The nanobody covers a mostly helical surface of its target, a type II toxin-antitoxin system VapC family toxin from Chloroflexota. Leucine, isoleucine, alanine and phenylalanine lie there alongside polar and charged residues. All structures and binding effects described here, however plausible, are computed rather than measured.

Target sequence: MPELALLDESVLVQYMAGDDGARMLIDKLLAGEVSLALTASTALHLWSHHVSDRKAEIHMSAMIRFIEQIPLTGDLAKIAGSIQARNRPDVSDEHEEIRLAELKAVNAATALETGMPIYSRDVDWYEGLGCQALSY

Starting nanobody: EVQLVESGGRLVRTGGSLRLSCAASGSTSNISTMGWFRQAPGKEREVVALIIVENNEAWHADFVKGRFTISRDNAKNTVYLQMNSLKPEDTAVYYCAANDSVLKKLYWGQGTQVTVSS

This is the structural model for those sequences.
């Protein structure tokens, strides 16, 4: 059985945009060659910001059924909050930056607590926190 | 356990049409998504089309849009792929797949060969 890996928000965003690396990773998921999970916060982000029409909605609905969703527990939220507090940028008034920082903190907390590697475009950031990160 | 049996693959000429079938049997009550995939020699397996079992909404990859249509017969638990305007680059083994949302398990058929000659 392939080892479960976490994907960050970039993977499905890039996949929907036609990125070749993301497409190859998702094709492997659909072929059963990798097993992928995403956090509930990543799912919320994707549904809120990256599903713009009915075709995209159907595609995402079909796709996400192949991906395990990891709930945000109180314990994970505490760990994520600690990560975010230590790493929050000084430009805290930018709502989008704060939201994305929260998302990354939840992903990092989940990767650390489960031992899952994480697929991301920001490998250095996750590795700096002790996560095992994979490029795509 | 779910078993998937594809049928309908054969040799056709460029511009021709072909319909693939995939019959699902066994413990199918938790199957949430079915689809068609293909693998050409020396290439990775790629998604062709997906269908959501609950409401039969379908998605098709851009490279087959307008030429291929996935559909499903609820009563027979069978998924079809209608393939029109076939091209030599459509030559591949076509696989049916089904995802069990409770077990988080992906089932595959044995595949059916489609060959499109010039």
């Amino acid at each position: 059985m392939p080892e479960l890996a976490l994907l960050d928000e970039s993977v499905l965003v890039q996949y929907m945009a036609g990125d070749d690396g993301a497409r190859m990773l998702i094709d492997k998921l659909l072929a059963g060659e990798v097993s992928l999970a995403l956090t509930a916060s990543t799912a919320l982000h994707l549904w809120s910001h990256h599903v713009s029409d009915r075709k995209a909605e159907i595609h995402m609905s079909a796709m996400i059924r192949f991906i395990e969703q990891i709930p945000l527990t109180g314990d994970l939220a505490k760990i994520a909050g600690s990560i975010q507090a230590r790493n929050r940028p000084d430009v805290s008034d930018e709502h989008e930056e704060i939201r994305l920082a929260e998302l990354k903190a939840v992903n990092a907390a989940t990767a650390l607590e489960t031992g899952m590697p994480i697929y991301s475009r920001d490998v250095d950031w996750y590795e700096g926190l002790g996560c095992q990160a994979l490029s795509y | 356990e779910v078993q998937l049996v594809e049928s309908g693959g054969r040799l056709v000429r460029t511009g021709g049409s072909l319909r693939l079938s995939c019959a699902a049997s066994g413990s199918t009550s938790n199957i949430s998504t079915m689809g068609w995939f293909r693998q050409a020699p020396g290439k990775e397996r790629e998604v062709v089309a997906l269908i959501i079992v609950e409401n039969n909404e379908a998605w098709h990859a851009d490279f087959v849009k307008g030429r291929f249509t996935i559909s499903r017969d609820n009563a027979k638990n069978t998924v079809y792929l209608q393939m029109n305007s076939l091209k030599p680059e459509d030559t591949a083994v076509y696989y049916c797949a089904a995802n069990d949302s409770v077990l988080k398990k992906l089932y595959w058929g044995q595949g059916t060969q489609v060959t499109v000659s010039s």

Numbering is sequential along each chain and follows no antibody scheme. At the start, the binder's CDR2 lies against a target helix: Leu50 and Ile52 meet at target Ala62, Trp59 rests on target His59, and Glu54 and Glu57 form salt bridges with target Arg65 and Arg54, respectively. Thr33 in CDR1 and Asn99 in CDR3 touch target Phe66, while framework residues Phe37 and Val47 cover target Leu30.

Checked in silico, I52V/E57Y/A58K/L106I looks like a large downgrade from the start. The variant cannot be placed reliably on the target, so only the old contacts offer clues. In CDR2, valine shortens a side chain that lies against target Ser61, Ala62 and Arg65, and tyrosine removes the charge paired with target Arg54. Binder Ala58 and Leu106 only graze the target, but none of the mutations can be blamed or cleared individually.

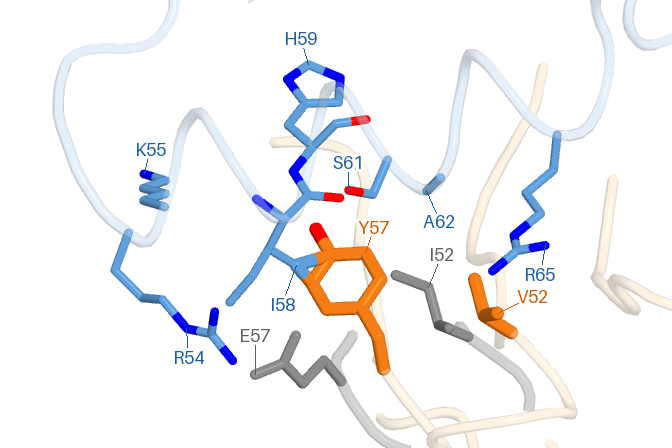
E57Y and I52V near target Arg54, Ile58, Ala62 and Arg65, with old side chains in gray, new ones in orange and target residues in blue. The close-ups each come from a single predicted structure, whose polar contacts are dashed; only those that persist from model to model count as bonds in the text.

The T33M/L50F/N99V/L106I change is predicted to hurt binding. Binder Thr33, Leu50 and Asn99 all touch target Phe66, and the first two become bulkier here. Crowding around that ring is plausible, though the new arrangement is uncertain and the mutations' effects cannot be separated.

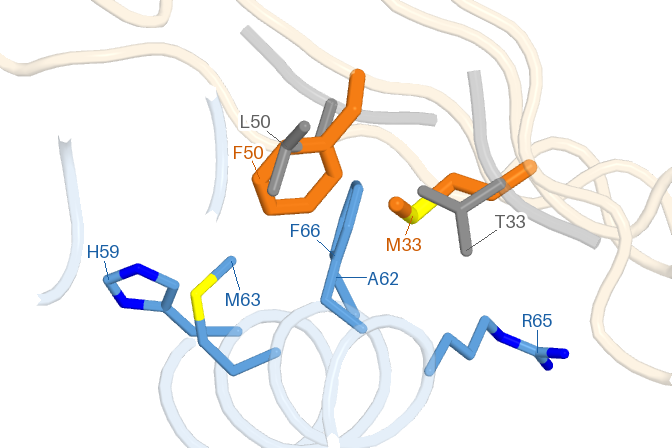
T33M and L50F beside target Ala62, Met63, Arg65 and Phe66.

Change: N99W. Predicted effect on the binder's hold on the target: far looser. In CDR3, Asn99 hydrogen-bonds to the backbone of target Arg65 and sits against Phe66. No dependable binding geometry emerges with tryptophan, whose double ring is probably too large for a spot so near the helix.

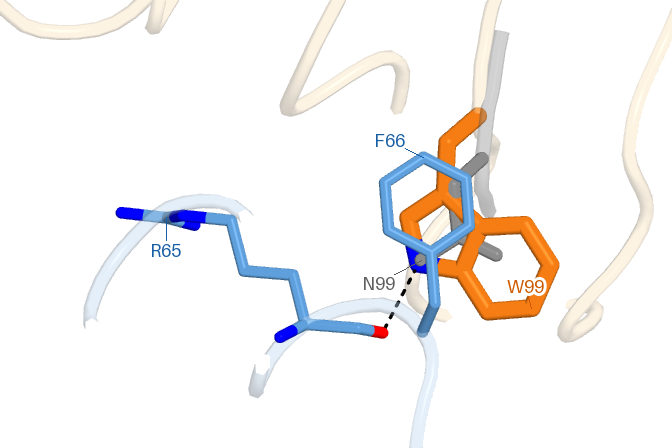
N99W next to target Arg65 and Phe66.

Judged against the running best, still the starting design, the I52W/E57Y/N99K/L106W variant's modelled hold is looser. It puts tryptophans into CDR2 and CDR3, removes the acid facing target Arg54 and brings a positive charge near target Arg65. Bulk or charge could be responsible, but the complex is too uncertain to tell.

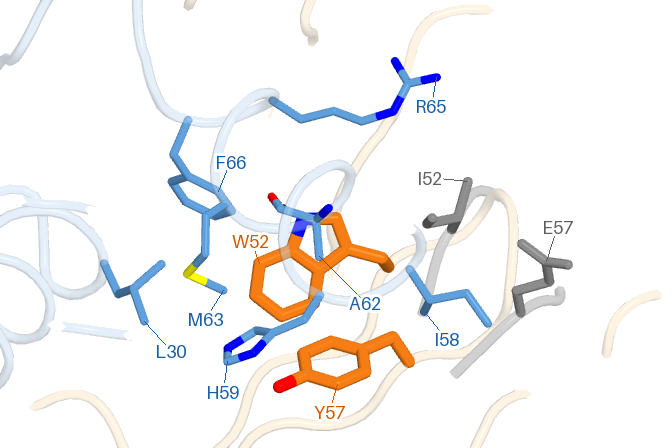
I52W and E57Y with target Ile58, Ala62, Arg65 and Phe66.

Expected effect on affinity, W59Y: detrimental. Binder Trp59 both leans on target His59 and hydrogen-bonds to it. Tyrosine is also aromatic and can donate a hydrogen bond, but its ring is smaller and its donor sits elsewhere. It may be unable to do both jobs, although its contacts are unresolved.

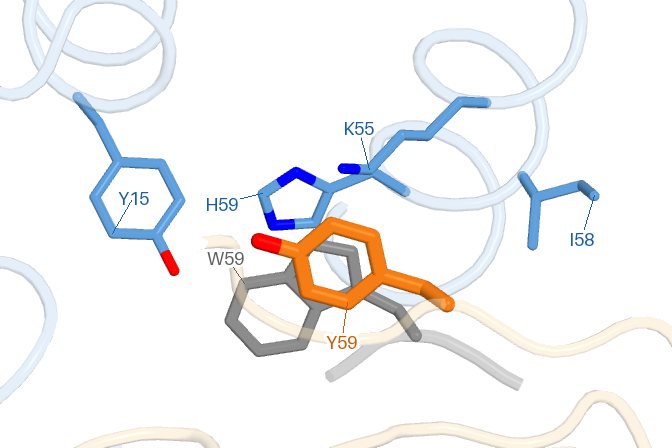
W59Y among target Tyr15, Lys55, Ile58 and His59.

Checked in silico, T33Y looks like a major downgrade. The small Thr33 of CDR1 sits directly against target Phe66. With tyrosine there, the binder finds no convincing placement, which suggests too little room for another ring.

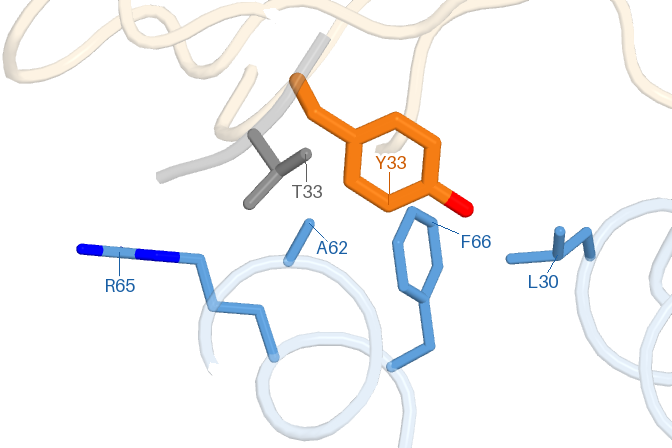
T33Y with target Leu30, Ala62, Arg65 and Phe66.

The T33V change is predicted to help binding. Valine keeps threonine's branched shape but replaces its hydroxyl with a methyl, and it touches target Ala62 and Arg65 as well as Phe66. A nonpolar group of the same size probably suits this greasy spot better. Elsewhere, binder Trp59 gains contact with target Lys55, and binder Leu50 loses touch with target Phe66. T33V is carried forward into the running best.

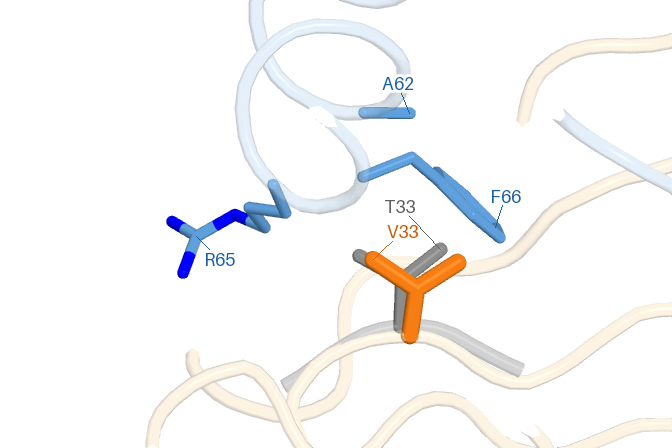
T33V facing target Ala62, Arg65 and Phe66.

Change: I52K. Computed effect on the binder's hold: much looser. In the running best, Ile52 of CDR2 covers target Ser61 and Ala62. The lysine variant has no trustworthy fit, perhaps because it would partly bury a positive charge close to target Arg65.

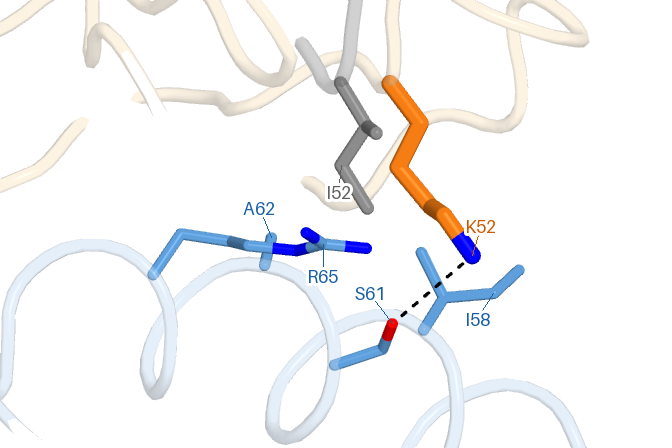
I52K near target Ile58, Ser61, Ala62 and Arg65.

Judged against the running best, the N99I variant's predicted hold is neither firmer nor looser. Isoleucine keeps the contact with target Phe66 but gives up the hydrogen bond to the Arg65 backbone. Either that bond is worth little or the added nonpolar surface compensates. The running best keeps Asn99.

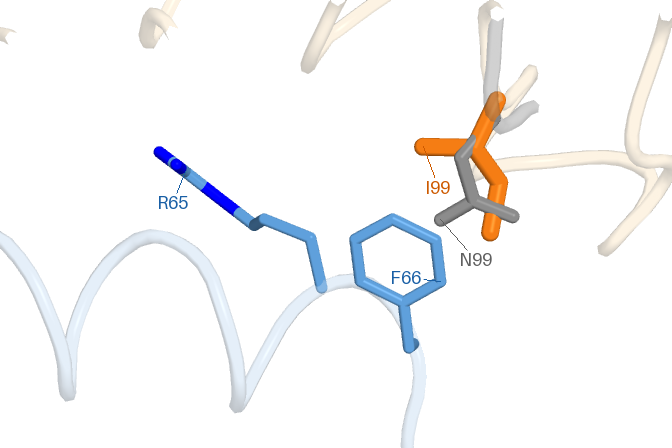
N99I beside target Arg65 and Phe66.

Expected effect on affinity, S32Y/L50W/W59K/K104Y: strongly detrimental. Contacts in all three CDRs are at stake: binder Ser32 touches target Arg65, Leu50 touches target Ala62, Trp59 covers target Lys55 and His59, and Lys104 hydrogen-bonds to the backbone of target Ile67. Losing the ring at 59 may contribute, as W59Y suggests, but the variant's position is uncertain and no single cause is isolated.

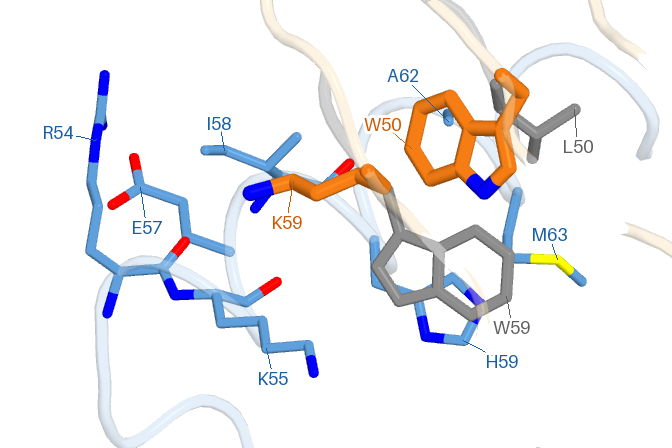
L50W and W59K, laid onto the earlier design's pose, near target Lys55, Ile58, His59 and Ala62.

Checked in silico, I52L/E57D/N99L/V102E looks like a binder upgrade. In CDR2, Leu52 keeps target Ser61 and Ala62 covered and also reaches Arg65, while the shorter Asp57 preserves the salt bridge to target Arg54 and the contact with Ile58. In CDR3, Leu99 trades the backbone hydrogen bond for packing against target Arg65 and stays on Phe66; binder Glu102 makes no lasting contact. Closer packing around the arginine may explain the gain, but no mutation can take the credit alone. All four are carried forward.

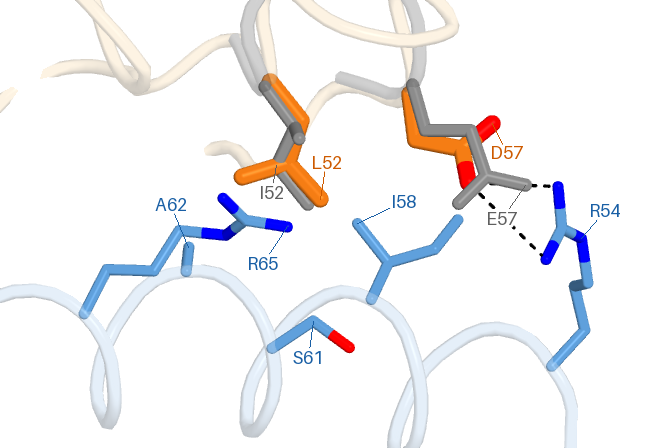
I52L and E57D with target Arg54, Ile58, Ser61, Ala62 and Arg65.

The L106V change is expected to help binding. Leu106 in CDR3 touches target Ala31, whereas valine settles against target Leu30 and Phe66, so the shorter side chain seems to fit better beside these two hydrophobic residues. Binder Val33 picks up contact with target Ala62, and binder Glu44 no longer sits near the like charge of target Glu33, though binder Val47 lets go of target Leu30. L106V joins the running best.

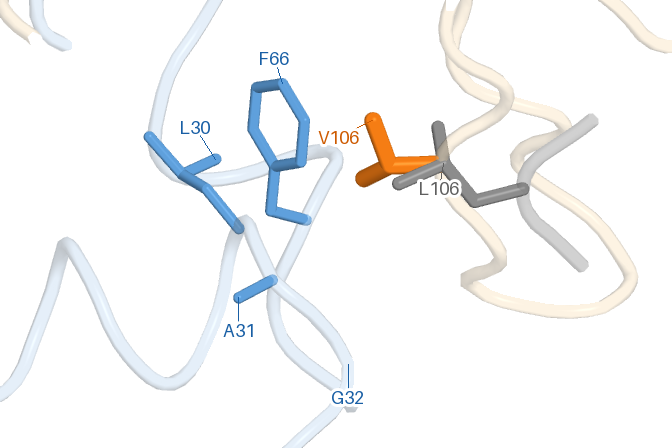
L106V among target Leu30, Ala31, Gly32 and Phe66.

Change: L52F. Modelled effect on the binder's hold: far looser. Phenylalanine retains leucine's contacts with target Ser61, Ala62 and Arg65 and even adds Ile58, but binder Val33 comes away from target Ala62 and Arg65. The ring may prop its neighbour off the helix, so that one residue touches more while the whole fits less well.

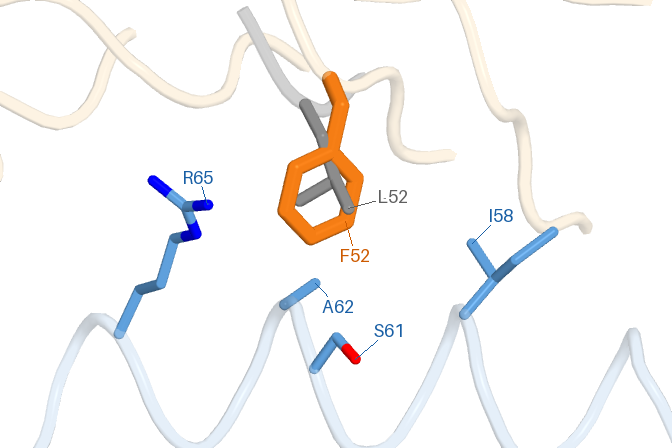
L52F against target Ile58, Ser61, Ala62 and Arg65.

Judged against the running best, the L52D variant's predicted hold is much looser. No reliable complex is obtained. Aspartate lacks leucine's nonpolar surface, and the cost of stripping water from its charge over target Ala62 probably outweighs any attraction to nearby Arg65.

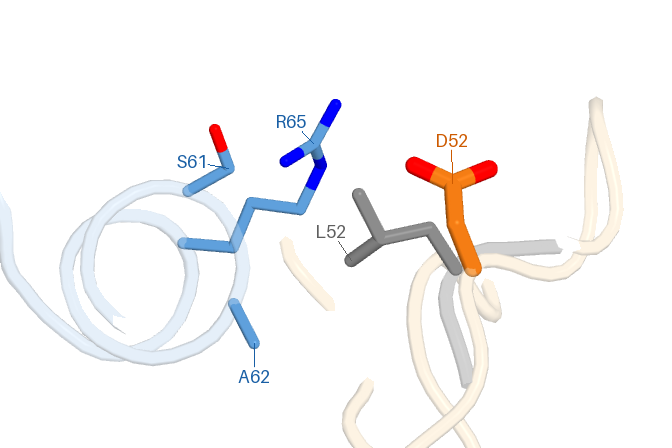
L52D, overlaid on the earlier design's pose, with target Ser61, Ala62 and Arg65.

Computed effect on affinity, L50R: severely detrimental. Leu50 in CDR2 rests on target Ala62, whose methyl group offers nothing to a charge. Arginine is likely too long and too polar for this site, though where the variant would sit is unclear.

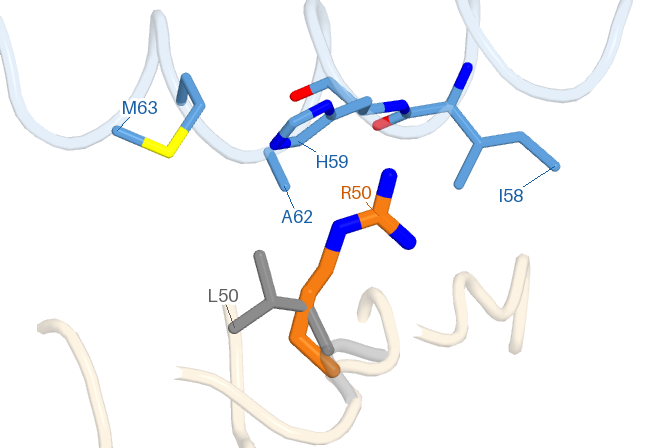
L50R, superimposed on the earlier design's pose, near target Ile58, His59, Ala62 and Met63.

Checked in silico, S32T looks like a wash. Serine and threonine at this CDR1 position both merely brush target Arg65, so the extra methyl appears to have little to act on. The binder keeps Ser32.

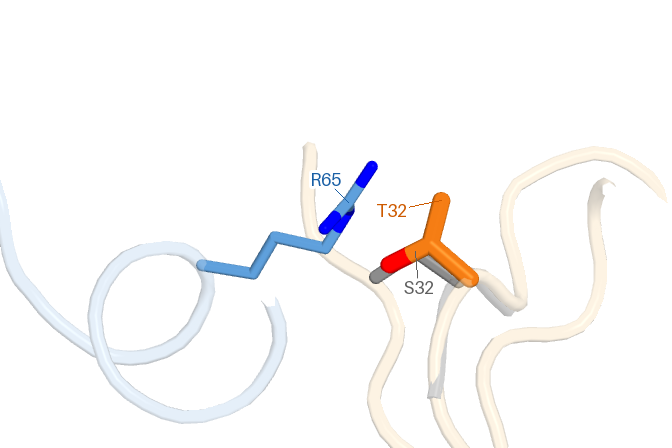
S32T beside target Arg65.

The E54D change is predicted to be neutral for binding. Either acid in CDR2 forms the salt bridge with target Arg65, whose flexible side chain can presumably accommodate the difference in length. A backbone hydrogen bond also appears between binder Ser32 and that arginine, without evident benefit. The binder keeps Glu54.

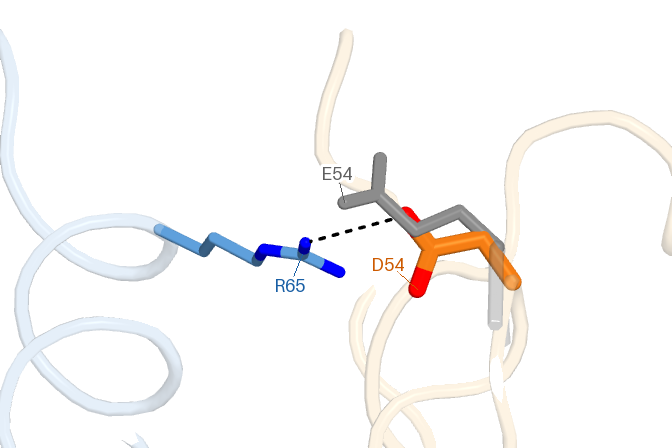
E54D facing target Arg65.

The best design overall carries T33V/I52L/E57D/N99L/V102E/L106V. It is predicted to bind far better than the start, with moderate confidence in the modelled interface.

Final nanobody: EVQLVESGGRLVRTGGSLRLSCAASGSTSNISVMGWFRQAPGKEREVVALILVENNDAWHADFVKGRFTISRDNAKNTVYLQMNSLKPEDTAVYYCAALDSELKKVYWGQGTQVTVSS

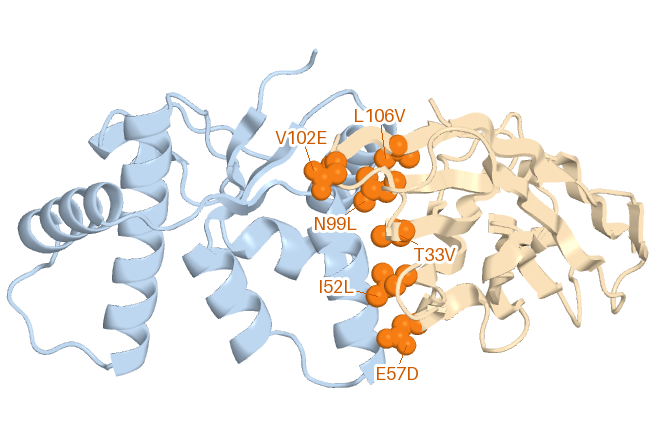
The whole final complex, with the target in pale blue, the binder in pale orange and the side chains that differ from the start as orange spheres.

Against this target, the predictions favor compact aliphatic side chains over the patch formed by target Leu30, Ala62, Arg65 and Phe66: valine at binder positions 33 and 106, and leucine at 50, 52 and 99. Both valines are supported by single mutations, whereas Leu52 and Leu99 arrive only as part of a group. Around this core, the favored design keeps Trp59 on target Lys55, Ile58 and His59, and framework Phe37 and Trp108 on target Leu30. Acids at binder 54, 57 and 62 pair with target Arg65, Arg54 and Lys55, respectively, and either glutamate or aspartate makes the bridge at 54 and 57.

The predictions argue against aromatic rings at binder 33, 52 and 99, a charge of either sign at 52, arginine at 50 and tyrosine in place of Trp59. They favor a snug nonpolar centre, with negative charges kept to the edge where the target's basic residues can meet them.